# Mutating a minibinder against a HotDog domain

The target is an acyl-CoA thioesterase-like N-terminal HotDog domain-containing protein from Alphaproteobacteria.

Target sequence: MIQDFLTKLKNRQEFDQSLDISPYAKMMGFRLMREGGELTTVMKFNADLVGSPFPPALHGGTIASLLEMAALMQLIWTIDMTDNSQPFPKTIDVTIDYLRSGKPVDTYARAKVFRRGRRFATLHSEAWQIDQKKPIAAAMLHFQMID

Starting binder: MLEELREIKRRILAKYGDPEAFDEDVLNRIADDINERARGFVDDPEALKFMLFDLGQELLTHLFLPSSDGPNLVVRIRVTREGDGFRLELSVVR

Predicted starting complex, target first:
Amino acid sequence: MIQDFLTKLKNRQEFDQSLDISPYAKMMGFRLMREGGELTTVMKFNADLVGSPFPPALHGGTIASLLEMAALMQLIWTIDMTDNSQPFPKTIDVTIDYLRSGKPVDTYARAKVFRRGRRFATLHSEAWQIDQKKPIAAAMLHFQMID
Amino acid sequence: MLEELREIKRRILAKYGDPEAFDEDVLNRIADDINERARGFVDDPEALKFMLFDLGQELLTHLFLPSSDGPNLVVRIRVTREGDGFRLELSVVR
């Protein structure tokens, strides 16, 4: 249920917990962490996430899912869904630049809102592993907030 | 599901395995092939997005894998909502 996360985000609490808002997020093993005023989505490494064996590399689909989840969580916080009956944001499109191979280690992502209107929002998301200055992928995402 | 995804990857790589002439027309044909195969395979939107990005990334990254820390080319993949599903577009940024 998303309401527990919304309450923690609204109260600006520090936390690190499993992100079980959908069957897909639970299957990926995503975590949501609020630390030092930053919202970070974490994909804990699991051998099932490896798509290419030699050298081991993460499935590009898992990196895409991580980038989208980070953007969605940032957007939900920004629009403060706890005080309205707005529909859950829907993905319109995701454009990803794959910059580096994903190593078999934990992956982190953060997003920022580029533009937000009444109906649509544009976010940028980056994923990194060891060095945030060397992201493995970056995305531009558009969400629809009102049908 | 994973075995069928691997088989789709294998067939596409065999068909487009030589990157000597990767221009916009070749990339569009690869994208059409991925979209056709994915459309008949899954109806879960999250699984479909995963599959589209995974097929696109593996195909183009294997063909353009950088030999160093930075790529000579950037593989760009766009997935857009289309009706009840999603559609993939491929490009390379130089």

Every structure and binding outcome here is computed, not measured.

## E46M, R76H, V79W

Does predicted binding survive E46M, R76H and V79W intact? No, it weakens relative to the starting design, our reference. Binder Arg76 forms a salt bridge with target Asp97, whereas histidine offers only a hydrogen bond. Losing that charge pair may outweigh the tryptophan's new contacts with target Thr91, Ile92 and Asp93.

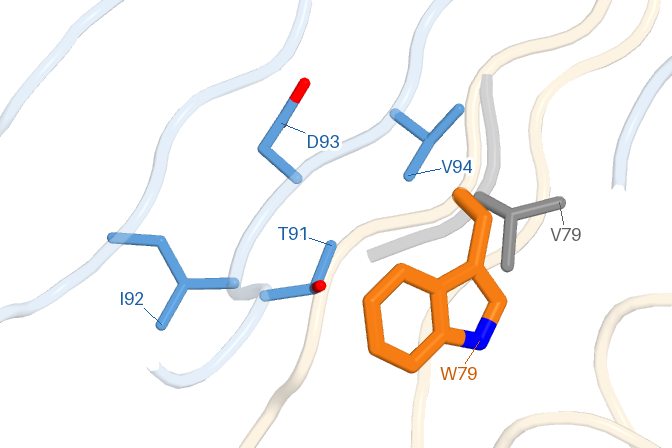
V79W beside target Thr91 to Val94, with the old side chain gray, the new one orange and target residues blue. Each close-up shows one of several predicted models, with close polar atoms joined by dashes; the text goes by what most predictions agree on, which may be fewer bonds.

## I77T, V79F, R81Y

Are I77T, V79F and R81Y expected to enhance or reduce affinity? They are expected to reduce it. All keep their backbone hydrogen bonds to the target's strand, so the contacts give no clear explanation. Polar threonine may be a poorer neighbor than isoleucine for target Tyr98.

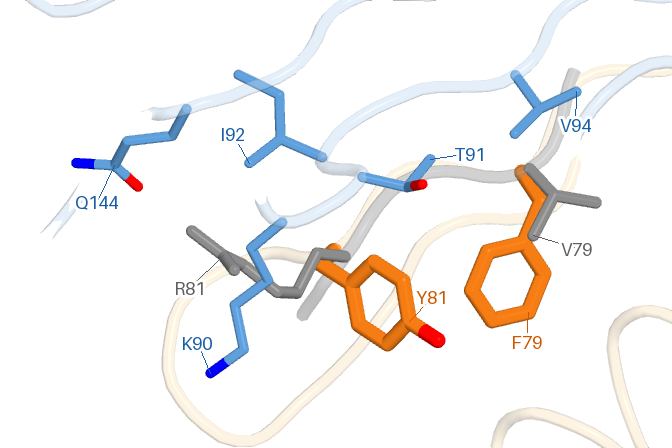
R81Y and V79F near target Lys90, Ile92 and Val94.

## K9H, K49H, F50L

Is modelled binding stronger or weaker with K9H, K49H and F50L? Much weaker. Binder Phe50, on helix 3, nestles among target Tyr24, His59, Gly61 and Thr62; leucine only grazes Tyr24. Binder His49 replaces a salt bridge to target Glu68 with a hydrogen bond, and the binder shifts. Both losses probably matter.

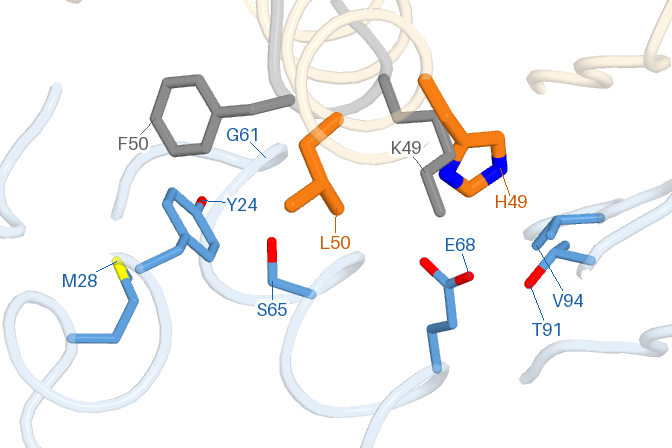
F50L and K49H near target Tyr24, Gly61 and Glu68.

## F50L, I77L, R81K, F86Q

Should we expect F50L, I77L, R81K and F86Q to keep, gain or lose binding? The prediction is a large loss. Binder Leu50 again reaches only target Tyr24, while binder Asp54 and Val75 lose hydrogen bonds to target His59 and Tyr98, respectively. Suspicion falls on the missing ring at position 50, though this step does not isolate it.

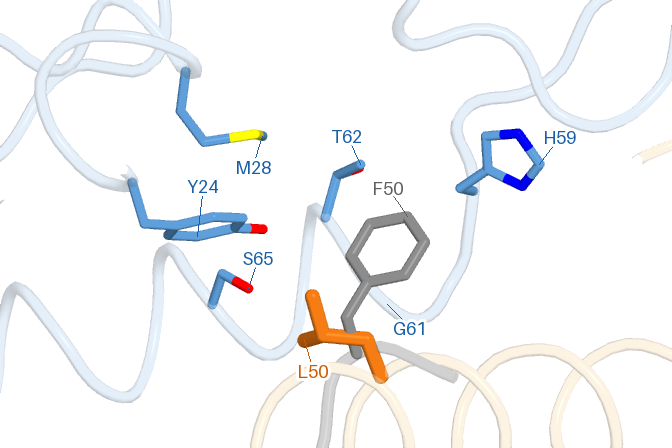
F50L near target Tyr24, Met28, His59 and Thr62.

## F50L, F53Y, R76H

Where do F50L, F53Y and R76H leave predicted binding? Far behind the reference. Binder Phe53 lies against target Ala64, Val94, Ile96 and Tyr98. Tyrosine gives up Ile96 and Tyr98 and hydrogen-bonds to target Glu68 as the binder moves. That bond apparently cannot offset the poorer packing here and at binder Leu50, or the lost salt bridge to target Asp97.

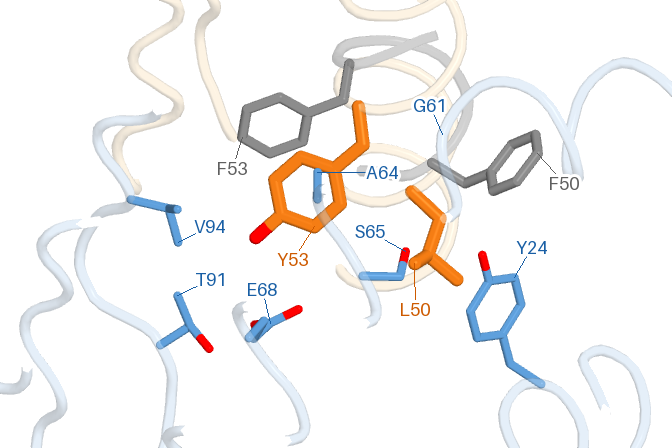
F53Y and F50L near target Tyr24, Ala64, Glu68 and Val94.

## F53Y, Q57R, R76M

Does computed binding rise after F53Y, Q57R and R76M? No, it falls sharply. Binder Arg57 retains glutamine's partners, but Met76 cannot form a salt bridge with target Asp97. Binder Tyr53 loses target Tyr98 and brings a hydroxyl to a largely nonpolar patch, plausibly a further cost.

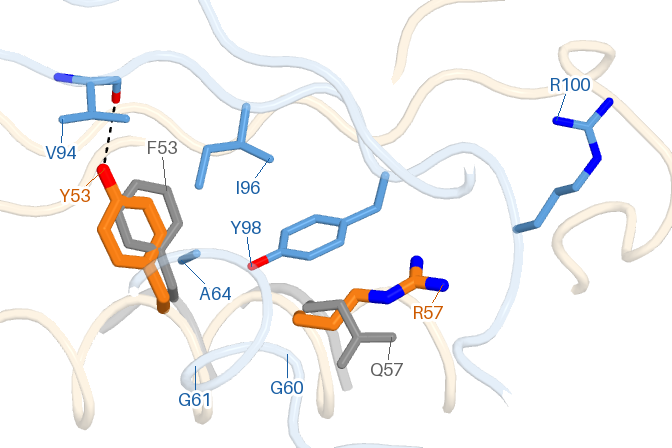
F53Y and Q57R near target Gly60, Ala64, Ile96 and Tyr98.

## L2F, E46Q, V74T

Does predicted binding survive L2F, E46Q and V74T? Yes, and it improves, so this becomes the reference. Binder Gln46 keeps touching target Tyr24 while shedding a negative charge near target Glu68, which likely eases repulsion. Binder Phe2 reaches target His59, and Thr74 stays against target Asp97 but leaves Leu99. The credit cannot be divided among them.

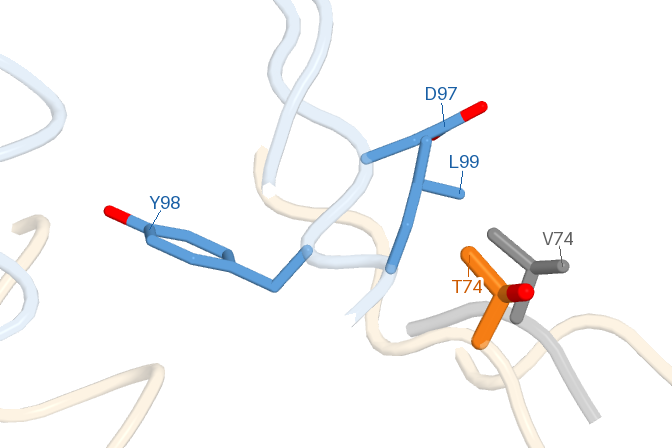
V74T near target Asp97, Tyr98 and Leu99.

## T74I, V75N, T80Y, R81L

Should T74I, V75N, T80Y and R81L enhance affinity or reduce it? They are expected to do neither, and the reference stays. Binder Ile74 gains target Leu99, while Asn75 stops packing against target Tyr98. The backbone bonds at binder positions 75 and 81 persist, perhaps explaining the tolerance.

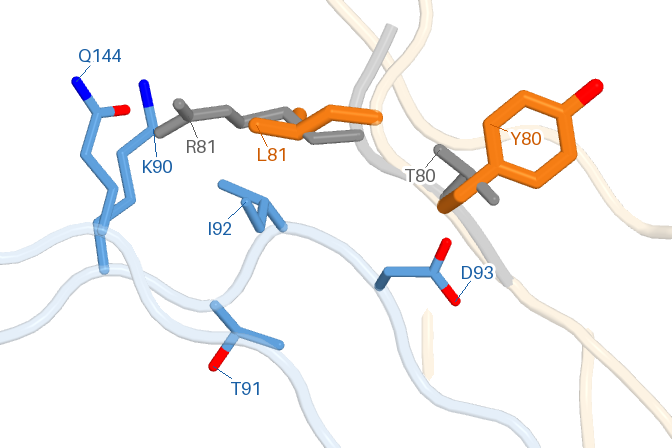
R81L and T80Y near target Lys90, Ile92 and Asp93.

## Q46Y, V75L, I77Y, R78V

Stronger or weaker: which describes predicted binding with Q46Y, V75L, I77Y and R78V? Weaker. Binder Leu75 loses the backbone bond to target Tyr98, and Val78 loses the salt bridge to target Asp93. Binder Tyr46 adds contact with target Glu68, seemingly too little to compensate.

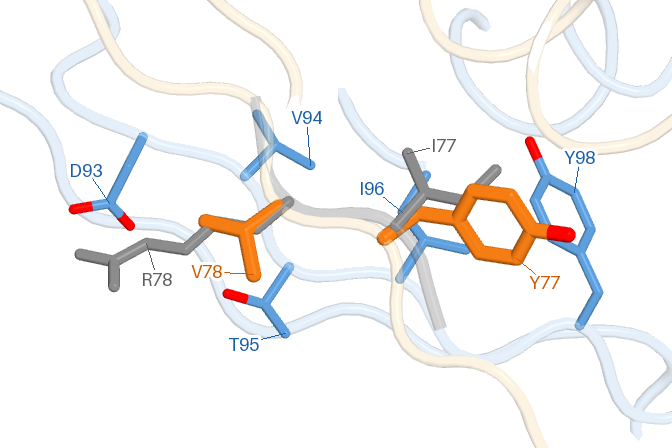
I77Y and R78V near target Asp93, Thr95, Ile96 and Tyr98.

## Q57S, L59V, V75P, I77V

Where does the Q57S, L59V, V75P and I77V variant stand in modelled binding? Ahead of the reference, which it replaces. Binder Pro75 and Val77 preserve the backbone bonds and the packing against target Tyr98. Binder Ser57 keeps Tyr98 but leaves target Gly60, and Val59 has no lasting contact. No new contact explains the gain; proline may stiffen the strand, or smaller neighbors may accommodate Tyr98 better.

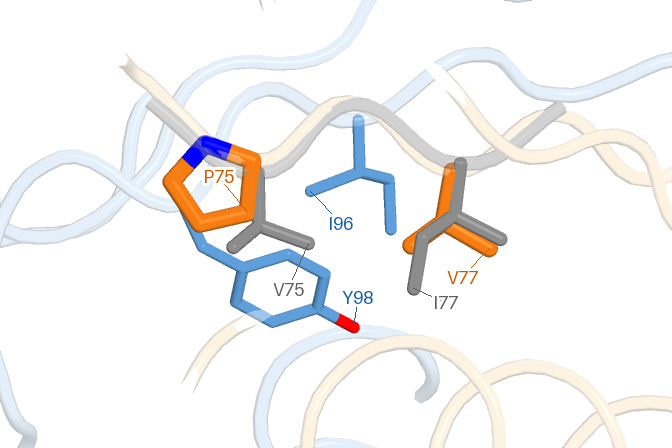
I77V and V75P near target Ile96 and Tyr98.

## A21R, F41K, E58M

Does predicted binding rise after A21R, F41K and E58M? Yes, it rises, and these mutations join the reference. None of the new side chains holds a contact with the target, and binder Glu58 only brushed target Ser52. Binder His62 now hydrogen-bonds to Ser52, so the benefit may be indirect.

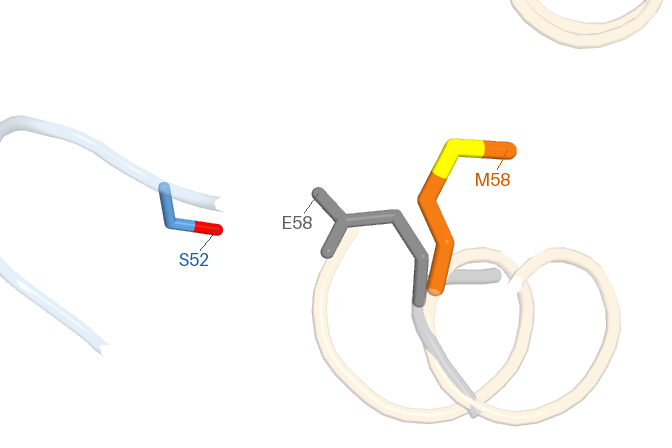
E58M near target Ser52.

## F2L, P75F, R76D

Does computed binding come through F2L, P75F and R76D intact? No, it weakens greatly, and the binder docks differently. Binder Leu2 still meets target Met27, but Phe75 loses the backbone bond to target Tyr98. Binder Asp76 loses contact altogether, plausibly repelled by target Asp97, arginine's former partner.

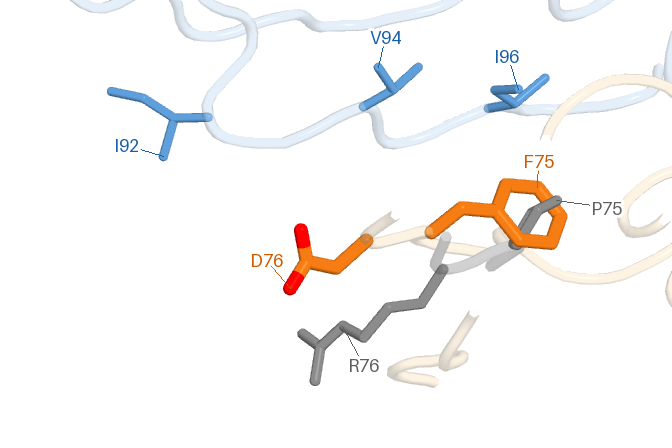
P75F and R76D near target Ile92, Val94 and Ile96, with the old binder laid onto the new pose.

## D44W, T74Y, P75L

Are D44W, T74Y and P75L expected to raise or lower affinity? They are expected to lower it greatly. Binder Asp44, in a loop, only skims target Tyr24, whereas tryptophan engages target Thr91 and Ile92. Binder Leu75 keeps proline's contacts and Tyr74 adds target Leu99, yet the binder shifts, parting its Lys49 from target Glu68. The bulky tryptophan may pull helix 3 out of place.

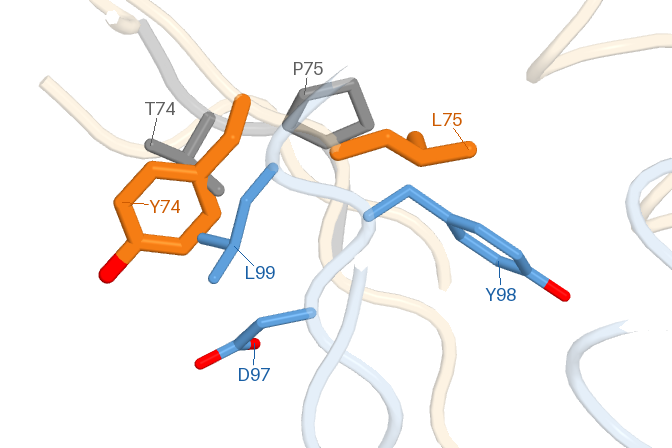
P75L and T74Y near target Asp97, Tyr98 and Leu99.

## H62Y, R78M, R81K

Will the H62Y, R78M and R81K variant keep, gain or lose binding? It is predicted to keep it, and the reference is unchanged. Binder Lys81 holds target Ile92 as arginine does. The hydrogen bond to target Ser52 and the salt bridge to target Asp93 both disappear, suggesting that neither is essential.

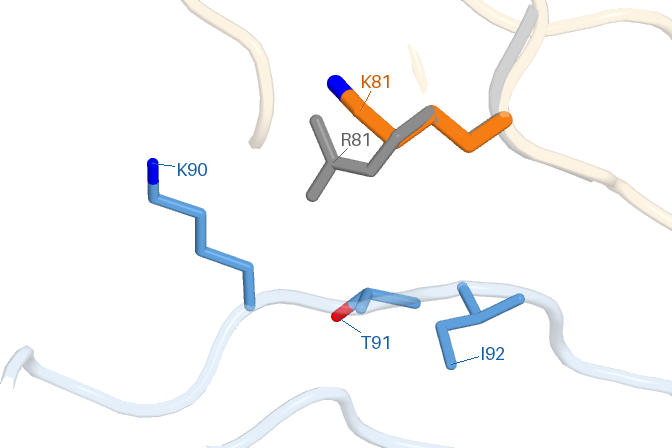
R81K near target Lys90, Thr91 and Ile92.

## S57Q, P75V, V77I

Where do S57Q, P75V and V77I put predicted binding? Behind the reference. These starting residues keep the strand's backbone bonds and regain target Gly60, while binder His62 loses target Ser52. The contacts explain little, but the reversal supports binder Ser57, Pro75 and Val77 as a group.

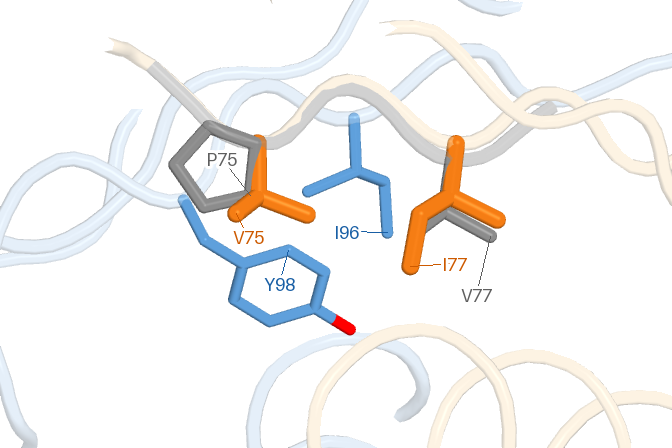
V77I and P75V near target Ile96 and Tyr98.

## F53M, P75H, R78Y

Does modelled binding rise after F53M, P75H and R78Y? No, it falls steeply. Binder His75 loses the backbone bond to target Tyr98, and Tyr78 trades the salt bridge with target Asp93 for a hydrogen bond. Binder Met53 touches the same residues as phenylalanine, though a flexible chain may fill the space less well.

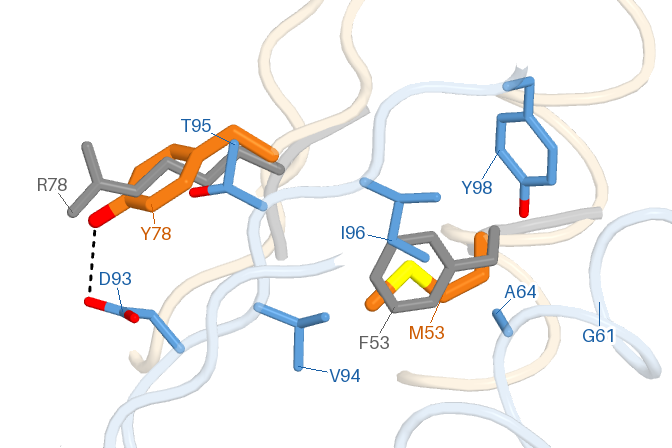
F53M and R78Y near target Ala64, Asp93, Val94 and Ile96.

## A47V, P75V, R78N

Does predicted binding survive A47V, P75V and R78N intact? No, it weakens, although binder Val47 now rests against target Tyr24. Binder Asn78 hydrogen-bonds to target Asp93 and Thr95 in place of the salt bridge. Binder Val75 keeps the backbone bond but lacks proline's packing against target Tyr98, a possible cause.

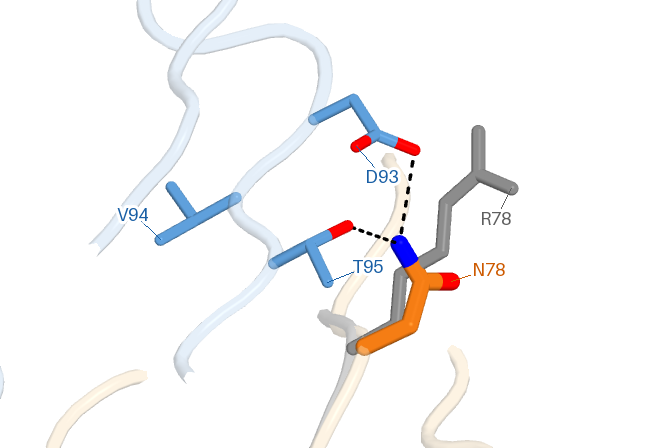
R78N near target Asp93, Val94 and Thr95.

## K9Q, F50Y, D54M

Would K9Q, F50Y and D54M enhance or reduce affinity? They are expected to reduce it. Binder Tyr50 retains only target Tyr24, perhaps because its hydroxyl does not fit. Binder Met54 cannot reproduce aspartate's hydrogen bonds to target His59 and the backbone of Gly60 and Gly61. A new bond from binder Gln9 to His59 appears insufficient.

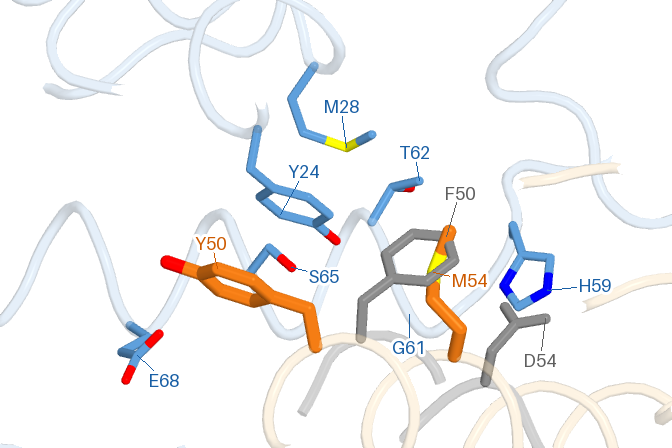
D54M and F50Y near target Tyr24, His59, Gly61 and Thr62.

## What this target wants

The best design is the reference reached with A21R, F41K and E58M, which also carries L2F, E46Q, Q57S, L59V, V74T, V75P and I77V. It is predicted to bind far better than the start, through a confidently modelled interface.

Final binder: MFEELREIKRRILAKYGDPERFDEDVLNRIADDINERARGKVDDPQALKFMLFDLGSMVLTHLFLPSSDGPNLTPRVRVTREGDGFRLELSVVR

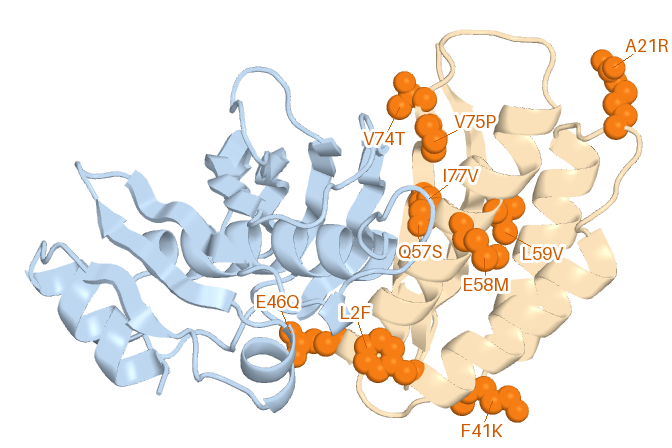
The final complex, with the target pale blue, the binder pale orange and side chains that differ from the start as orange spheres.

Since the mutations come in groups, preferences at single positions are inferences. On the binder's helix 3, the predictions favor Phe50 between target Tyr24 and Thr62, and Phe53 against target Ala64, Val94 and Ile96. They also favor binder Asp54 bonding to target His59 through Gly61, with positive Lys49 and neutral Gln46 near target Glu68.

On the binder's first strand, they favor backbone pairing from positions 75, 77, 79 and 81, with Arg76 opposite target Asp97 and the compact Pro75 and Val77 joining Ser57 around target Tyr98. Binder positions 74, 78, 80 and 81 seem more tolerant.

The predictions discourage replacing either central phenylalanine, even with tyrosine, removing the positive charge at position 76, or putting larger residues at 75. Bulky additions that gain contacts while displacing the binder also fare poorly.